# An antibody Fv against a CGNR zinc finger protein

The target is a CGNR zinc finger domain-containing protein from a Candidatus Dormibacteraeota bacterium, possibly a single domain of it. Its site spans helices and loops that mix charged and hydrophobic side chains.

Target sequence: MADDKAAPGRLALVQDFVNTAEWDEDRDDLATPEGLAAWLAGQGLPGERPDEDDVRRAVRLREAIRMLCVANNGGVLRDGDLDELNRAAESARLRPRFRSGGASELEPEAGGLEGALGRVVAAIHEAMAQGTWSRLKGCRNEACQYAFYDHTRNHAGAWCSMQSCGNREKARRFRSSRRDATPPET

Starting Fv: VH: QVQLQQWGAGLLKPSETLSLTCAVYGGKLIRTYWSWIRQPPGKGLEWIGEILLPELPTYNPSLKSRVTISVDTSKNQFSLKLSSVTAADTAVYYCARRGHPYRGFAFLNWGQGTLVTVSS VL: DVVMTQSPLSLPVTPGEPASISCRSSQSLVNSLGNNLLDWYLQKPGQSPQLLIYLASKRDSGVPDRFSGSGSGTDFTLKISRVEAEDVGVYYCMQSLHYPYTFGQGTKVEIK

This is the structural model for those sequences.
Amino acid sequence: MADDKAAPGRLALVQDFVNTAEWDEDRDDLATPEGLAAWLAGQGLPGERPDEDDVRRAVRLREAIRMLCVANNGGVLRDGDLDELNRAAESARLRPRFRSGGASELEPEAGGLEGALGRVVAAIHEAMAQGTWSRLKGCRNEACQYAFYDHTRNHAGAWCSMQSCGNREKARRFRSSRRDATPPET
Amino acid sequence: QVQLQQWGAGLLKPSETLSLTCAVYGGKLIRTYWSWIRQPPGKGLEWIGEILLPELPTYNPSLKSRVTISVDTSKNQFSLKLSSVTAADTAVYYCARRGHPYRGFAFLNWGQGTLVTVSS
Amino acid sequence: DVVMTQSPLSLPVTPGEPASISCRSSQSLVNSLGNNLLDWYLQKPGQSPQLLIYLASKRDSGVPDRFSGSGSGTDFTLKISRVEAEDVGVYYCMQSLHYPYTFGQGTKVEIK
């Protein structure tokens, strides 16, 4: 169930950001300036008017973060993926802020899109420090890669849903271990 | 099983533009790299470039000024254009799908190849 | 660009005998997670290349277990424990860690 795979605390922001795309369902909430504006409104920035370049930057960061989640689940990380996170942190001008009660966090000095993306990257940094980051994984199903939090005791959760993605991936591997040709779709 | 089928003009004159199309069957254009590779006759393989939707294409720097890779999602196709060709561009051109990240970033599926000859 | 150097470039073999192909890269192919981004392809006569080995040592689905890959960093090896007639063709190593991605020159395996 969704709560069963939800990330704790601020890491949920990262999970939700990655999951703005669900490509096996042909959904991408950030694919247009209007979609990105709606996401920004949900981040407390209802007046923002992003353009197509803003969309490309946001989507590039989202997909870099997805690759880090995939790497947490045994996938391969590209060199450029970390560069995207570092670039977003620099653009946001993240700064430590100290608060009463022994609390601190990274906060962006930048506003707008850069600040919103900075908050996502800051949440990743915080999760790495807290030891929760490695459990935010991309689904092992090749066509899915939806972000889920692995609550299992042995850290071996591989699928966003065993009943759908896990079983589909096992069936696909069984078929691909045989020599057969699939006719082109018409 | 994803299958790739490619087509385009096989004979060009110098300075013309090479144009090839690759159709994807058995799957959608998805979060993998859709790539072009070429092989001059009797020689090795050269990566031309690739695209991961919706990002901009990435090209081999040696060809970047002359190469365009584009996608038509409504037709489930991607294409290669290489401008200002010379005899050195004579090669078999392949479209390919690169990499599911859980199986590395290997070229998993290849088109049948298209020989493009540029007259001298 | 990362230079991928294969040895030998020509490898005549007797069926039933082992074969070994070396691939050396001018830079390390180990990513930040410890994975070696080195692949091996076979191009049989008249065919498109096909994947044999990915991540230096993992066989692609349907590849016979007589093929094995090994190595790390800059030095990699493909071994065929018992060459069969259907194994003839040109073998390429390829790196996909450093932009632009590059192939070795190829090793032509043919029957003596």

Binder residues carry H: (heavy chain) or L: (light chain), target residues have no prefix, and numbering is sequential along each chain. Every structure and outcome here is a prediction, with no affinity measurement behind it.

## The heavy-chain loops and their neighbours

Problem: What does H:L56E/H:Y102Q/L:L97R do to the starting design?

Solution: The modelled interaction gets weaker. Originally, H:L56 rests against R56, while H:Y102 lies among V70, G74, G75 and R140 and hydrogen-bonds to the G138 backbone. The mutant cannot be placed reliably, so lost packing is only a plausible cause.

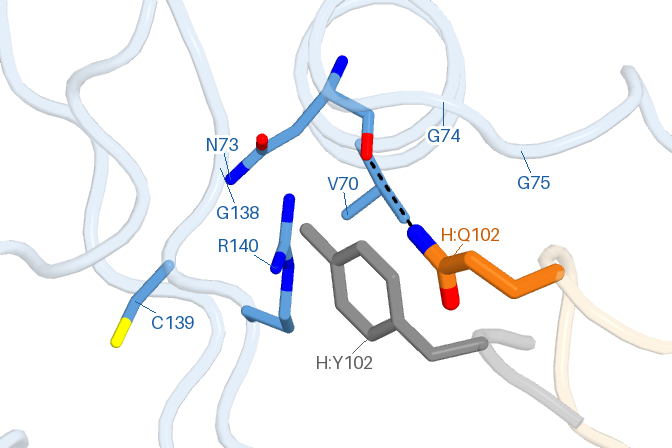
H:Y102Q is shown with V70, G138 and R140, with the old side chain gray, the new one orange and target residues blue. In every panel, a dashed line is a polar contact in that particular model; the description keeps to bonds found in a majority of the models.

Problem: How does H:L56V/H:P57I compare with the start?

Solution: It strengthens the modelled interaction and becomes the running best. H:V56 leaves R56, and both new side chains graze R60. The binder shifts, bringing H:L52 against M67 and L:Y101 against R78, so the benefit may be indirect.

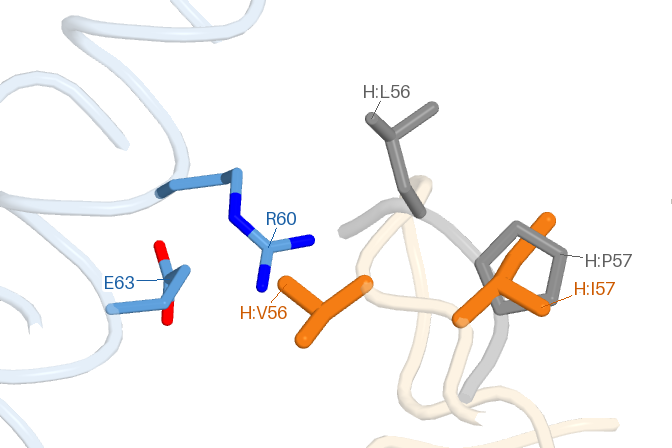
H:L56V/H:P57I is shown with R60 and E63.

Problem: What follows from adding H:L52I/L:S96K?

Solution: A weaker modelled interaction results. H:I52, branched nearer its backbone than leucine, loses M67, and L:K96 finds no lasting partner. The binder moves, separating L:N31 from L77 and L:Y101 from R78.

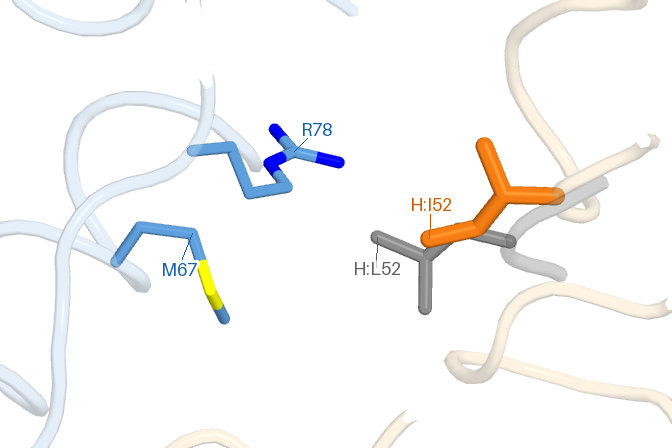
H:L52I is shown with M67 and R78.

Problem: How does H:P101N/L:N31Y fare?

Solution: The modelled interaction gets much weaker. In the running best, H:P101 nestles against M67, V70 and G75 and shares a backbone hydrogen bond with V76, while L:N31 bonds to the L77 backbone. Proline's rigidity may support this arrangement, but the mutant yields no dependable structure to check.

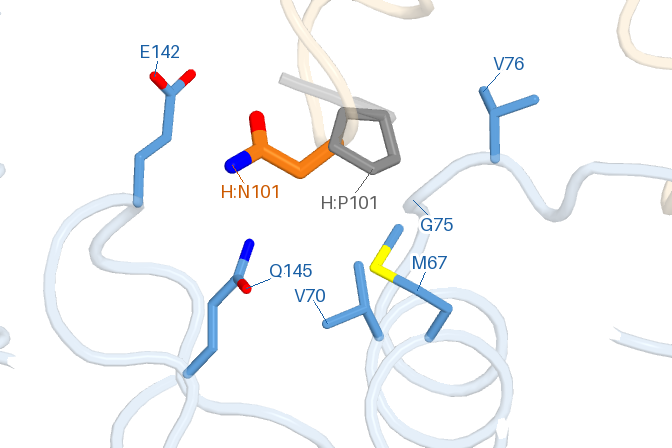
H:P101N is shown with M67, V70, G75 and V76.

Problem: What is the effect of H:T58D/H:Y102L?

Solution: The modelled interaction gets much stronger, and both substitutions carry forward. Where threonine has no stable contact, H:D58 forms a salt bridge with R60. The smaller H:L102 gives up V70 but keeps G74, G75 and R140. The charge pair is a likely contributor, though neither substitution is tested alone.

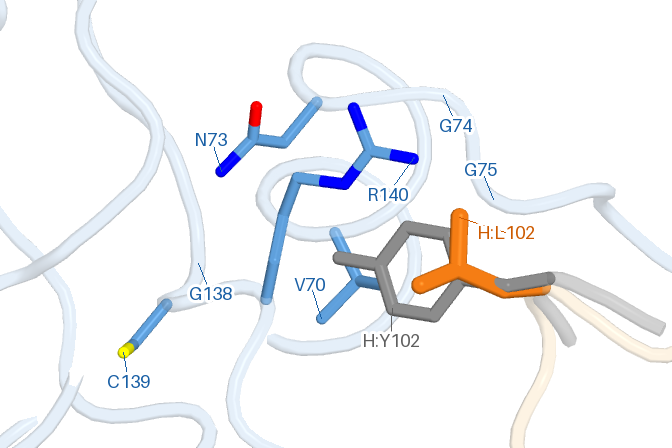
H:Y102L is shown with V70, G74, G75 and R140.

## Around L77, R78 and W23

Problem: What happens with L:N31K/L:S61H?

Solution: This pair greatly weakens the modelled interaction. L:K31 lies against L77 without asparagine's hydrogen bond to its backbone, and neither L:S61 nor L:H61 engages the target. A long, positive side chain may be unwelcome so near R78.

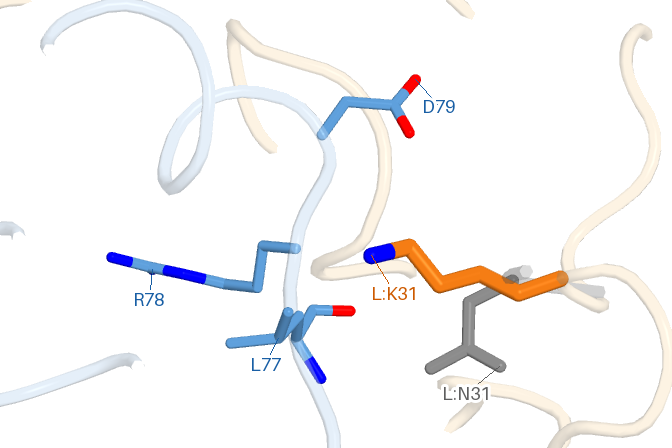
L:N31K is shown with L77, R78 and D79.

Problem: How does H:V56M/H:R98Q/L:Y101W compare with the running best?

Solution: Its modelled interaction is far weaker. H:Q98 replaces a like-charge approach to R78 with a hydrogen bond, but L:W101 loses tyrosine's bond to that arginine, and H:M56 leaves V59 and R60. The binder shifts and the H:D58 salt bridge breaks, losses that probably outweigh the new contacts.

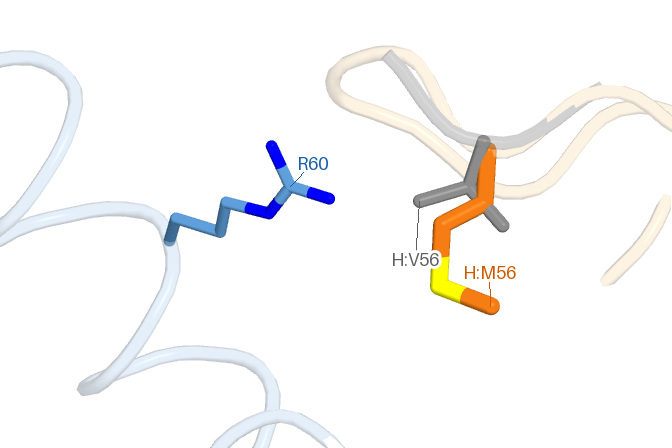
H:V56M is shown with R60.

Problem: What does H:R31F/H:E55Q/L:N31D do?

Solution: The modelled interaction gets stronger, making this the running best. H:F31 keeps W23, reaches D24 and A143, and bonds through its backbone to Q145. H:Q55 retains R56 and V59, and L:D31 still bonds to the L77 backbone. Relieved repulsion may also help, since the former H:R31 sits near R66 and H:E55 near D28.

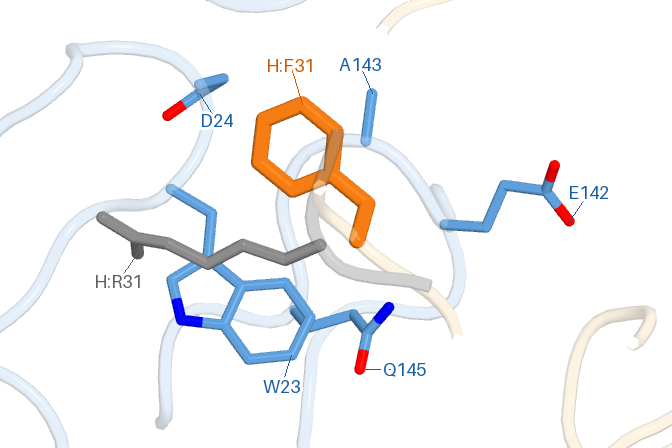
H:R31F is shown with W23, D24, A143 and Q145.

Problem: Where does H:F31L/H:L102F/L:L33M lead?

Solution: The modelled interaction stays about the same, so the running best stands. H:L31 holds only W23, whereas H:F102 adds V70 and N73, and L:M33 keeps A71. Packing lost in one loop may be repaid in another.

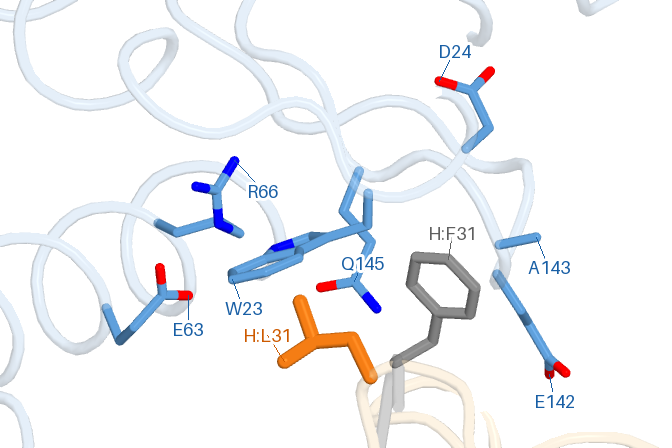
H:F31L is shown with W23, D24 and A143.

## The R60 helix and nearby contacts

Problem: What comes of H:L53F/H:D58N?

Solution: The modelled interaction weakens. The bulkier H:F53 loses leucine's contact with E63, and neutral H:N58 offers R60 a hydrogen bond in place of a salt bridge. Either change could be responsible.

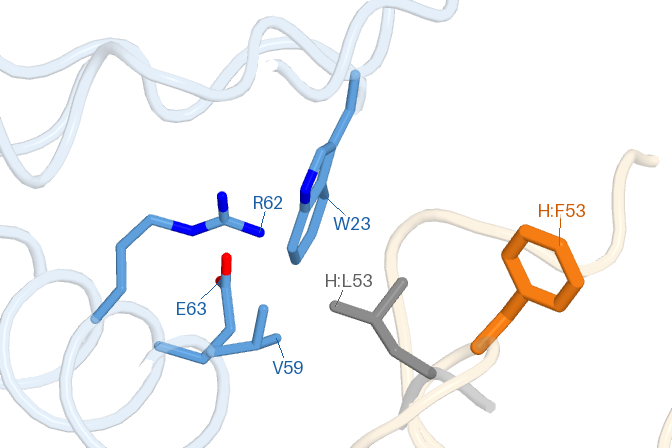
H:L53F is shown with W23, V59, R62 and E63.

Problem: How does H:Y33R/H:Q55E/H:P101T perform?

Solution: It leaves the modelled interaction much weaker, with no trustworthy placement. The substitutions put a positive charge where H:Y33 brushes R78, restore the acidic H:E55, and remove the proline resting on V70. Their separate costs are unknown.

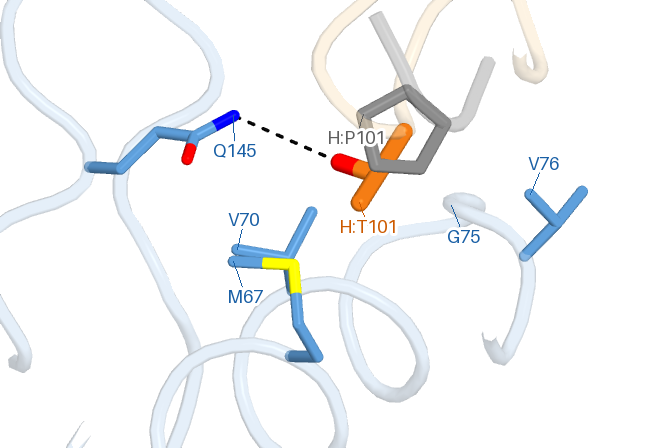
H:P101T is shown with M67, V70 and V76.

Problem: What about H:D58N/H:G104S/L:Y101F?

Solution: Here the modelled interaction gets far weaker. The R60 salt bridge again becomes a hydrogen bond, while H:S104, like glycine, only skims V76. Lacking a hydroxyl, L:F101 cannot hydrogen-bond to R78, and L:L97 loses its packing against R78 and D79. Loosening the hold on both arginines may explain the large drop.

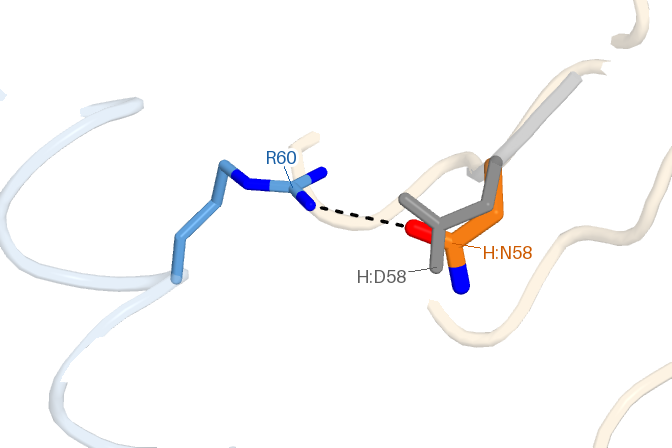
H:D58N is shown with R60.

## The V76 and E142 loops

Problem: What does L:N35S/L:L55I/L:S96D change?

Solution: The modelled interaction holds roughly level, and the mutant is not kept. The shorter L:S35 eases away from V76, but L:I55 maintains hydrophobic contact there. Despite its complementary charge, L:D96 only grazes R78.

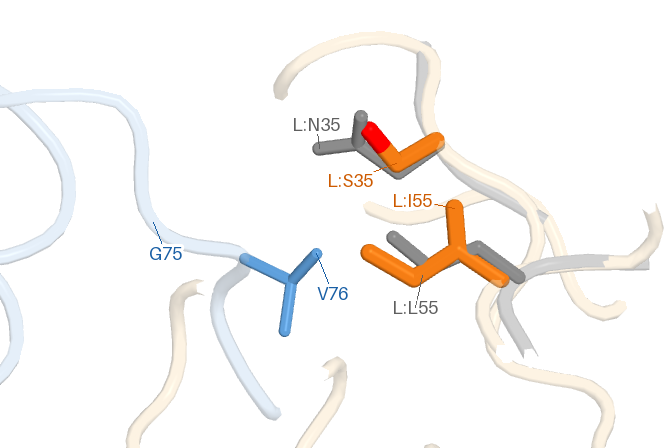
L:N35S/L:L55I is shown with G75 and V76.

Problem: How does H:L52Q/H:P101L/L:L37G turn out?

Solution: A much weaker modelled interaction follows. H:Q52 gains a hydrogen bond to E63 and H:L101 reaches R140 and E142, yet L:G37 has no side chain to cover V76. H:V56 also loses R60, and H:L102 loses G74. The added contacts may not compensate for lost packing and loop rigidity.

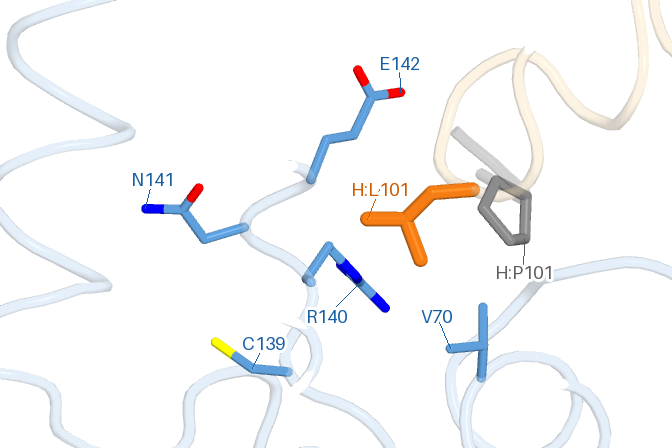
H:P101L is shown with V70, R140 and E142.

Problem: What results from H:F105Y/L:D31A/L:S32G?

Solution: Little changes in the modelled interaction, and the running best stays. H:Y105 loses M67 but hydrogen-bonds to the V76 backbone. L:A31 gives up the bond to L77, and L:G32 sheds only marginal contacts. The L77 bond thus seems dispensable, at least in this combination.

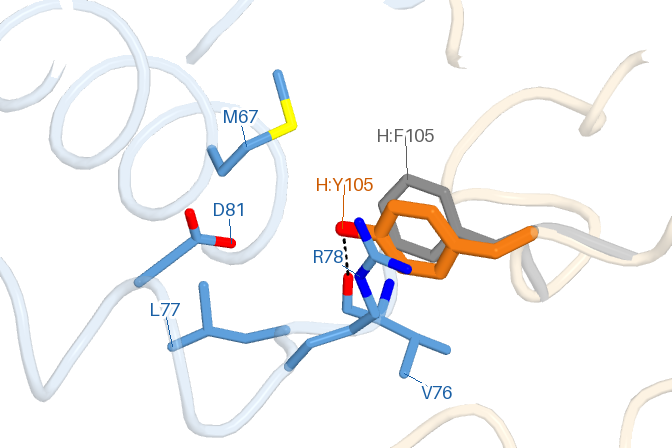
H:F105Y is shown with M67, V76 and R78.

Problem: What is the outcome of H:H100G/L:H98K?

Solution: The modelled interaction is essentially unchanged, and neither substitution is kept. H:G100 largely withdraws from E142, while L:K98 turns a hydrogen bond with D79 into a salt bridge. The effects may cancel.

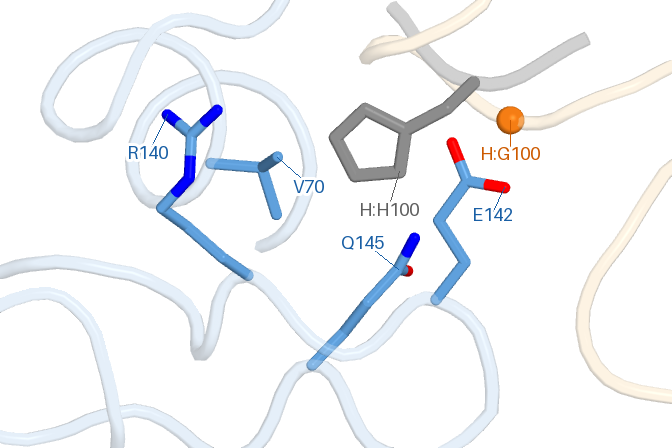
H:H100G is shown with R140, E142 and Q145.

## The whole interface

The best design carries H:R31F/H:E55Q/H:L56V/H:P57I/H:T58D/H:Y102L/L:N31D. Its modelled interaction is much stronger than the starting design's, and its interface is confidently predicted.

Final Fv: VH: QVQLQQWGAGLLKPSETLSLTCAVYGGKLIFTYWSWIRQPPGKGLEWIGEILLPQVIDYNPSLKSRVTISVDTSKNQFSLKLSSVTAADTAVYYCARRGHPLRGFAFLNWGQGTLVTVSS VL: DVVMTQSPLSLPVTPGEPASISCRSSQSLVDSLGNNLLDWYLQKPGQSPQLLIYLASKRDSGVPDRFSGSGSGTDFTLKISRVEAEDVGVYYCMQSLHYPYTFGQGTKVEIK

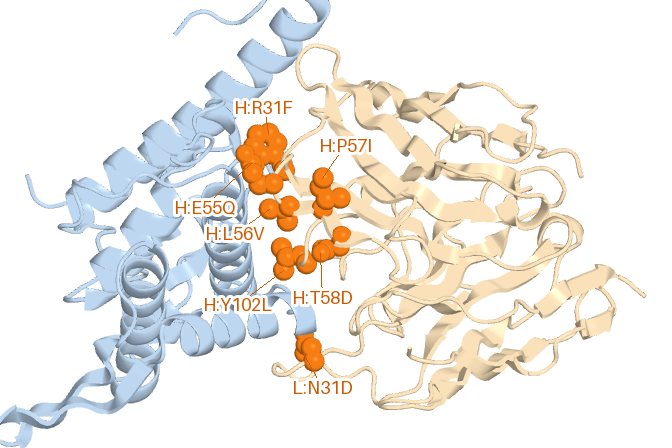
The final complex shows the target in pale blue, the binder in pale orange and side chains that differ from the start as orange spheres.

Because substitutions always come in groups, preferences at single positions are inferences. The predictions favor acidic and hydrogen-bonding partners for the target's arginines: H:D58 for R60, and H:E50 with the hydroxyl of L:Y101 for R78. In turn, H:R97 pairs with E142.

They also favor compact H:V56 and aliphatic H:L52 and H:L53 along the helix bearing R60 and E63, with neutral H:Q55 alongside. Phenylalanine or leucine suits H:31 beside W23 and H:102 beside G74 and R140. Proline is preferred at H:101 against V70, while H:F105, L:L37 and L:L55 give V76 hydrophobic cover.

The predictions argue against replacing H:P101, neutralizing H:D58, removing the L:Y101 hydroxyl, or putting a bulky or positive side chain at L:31.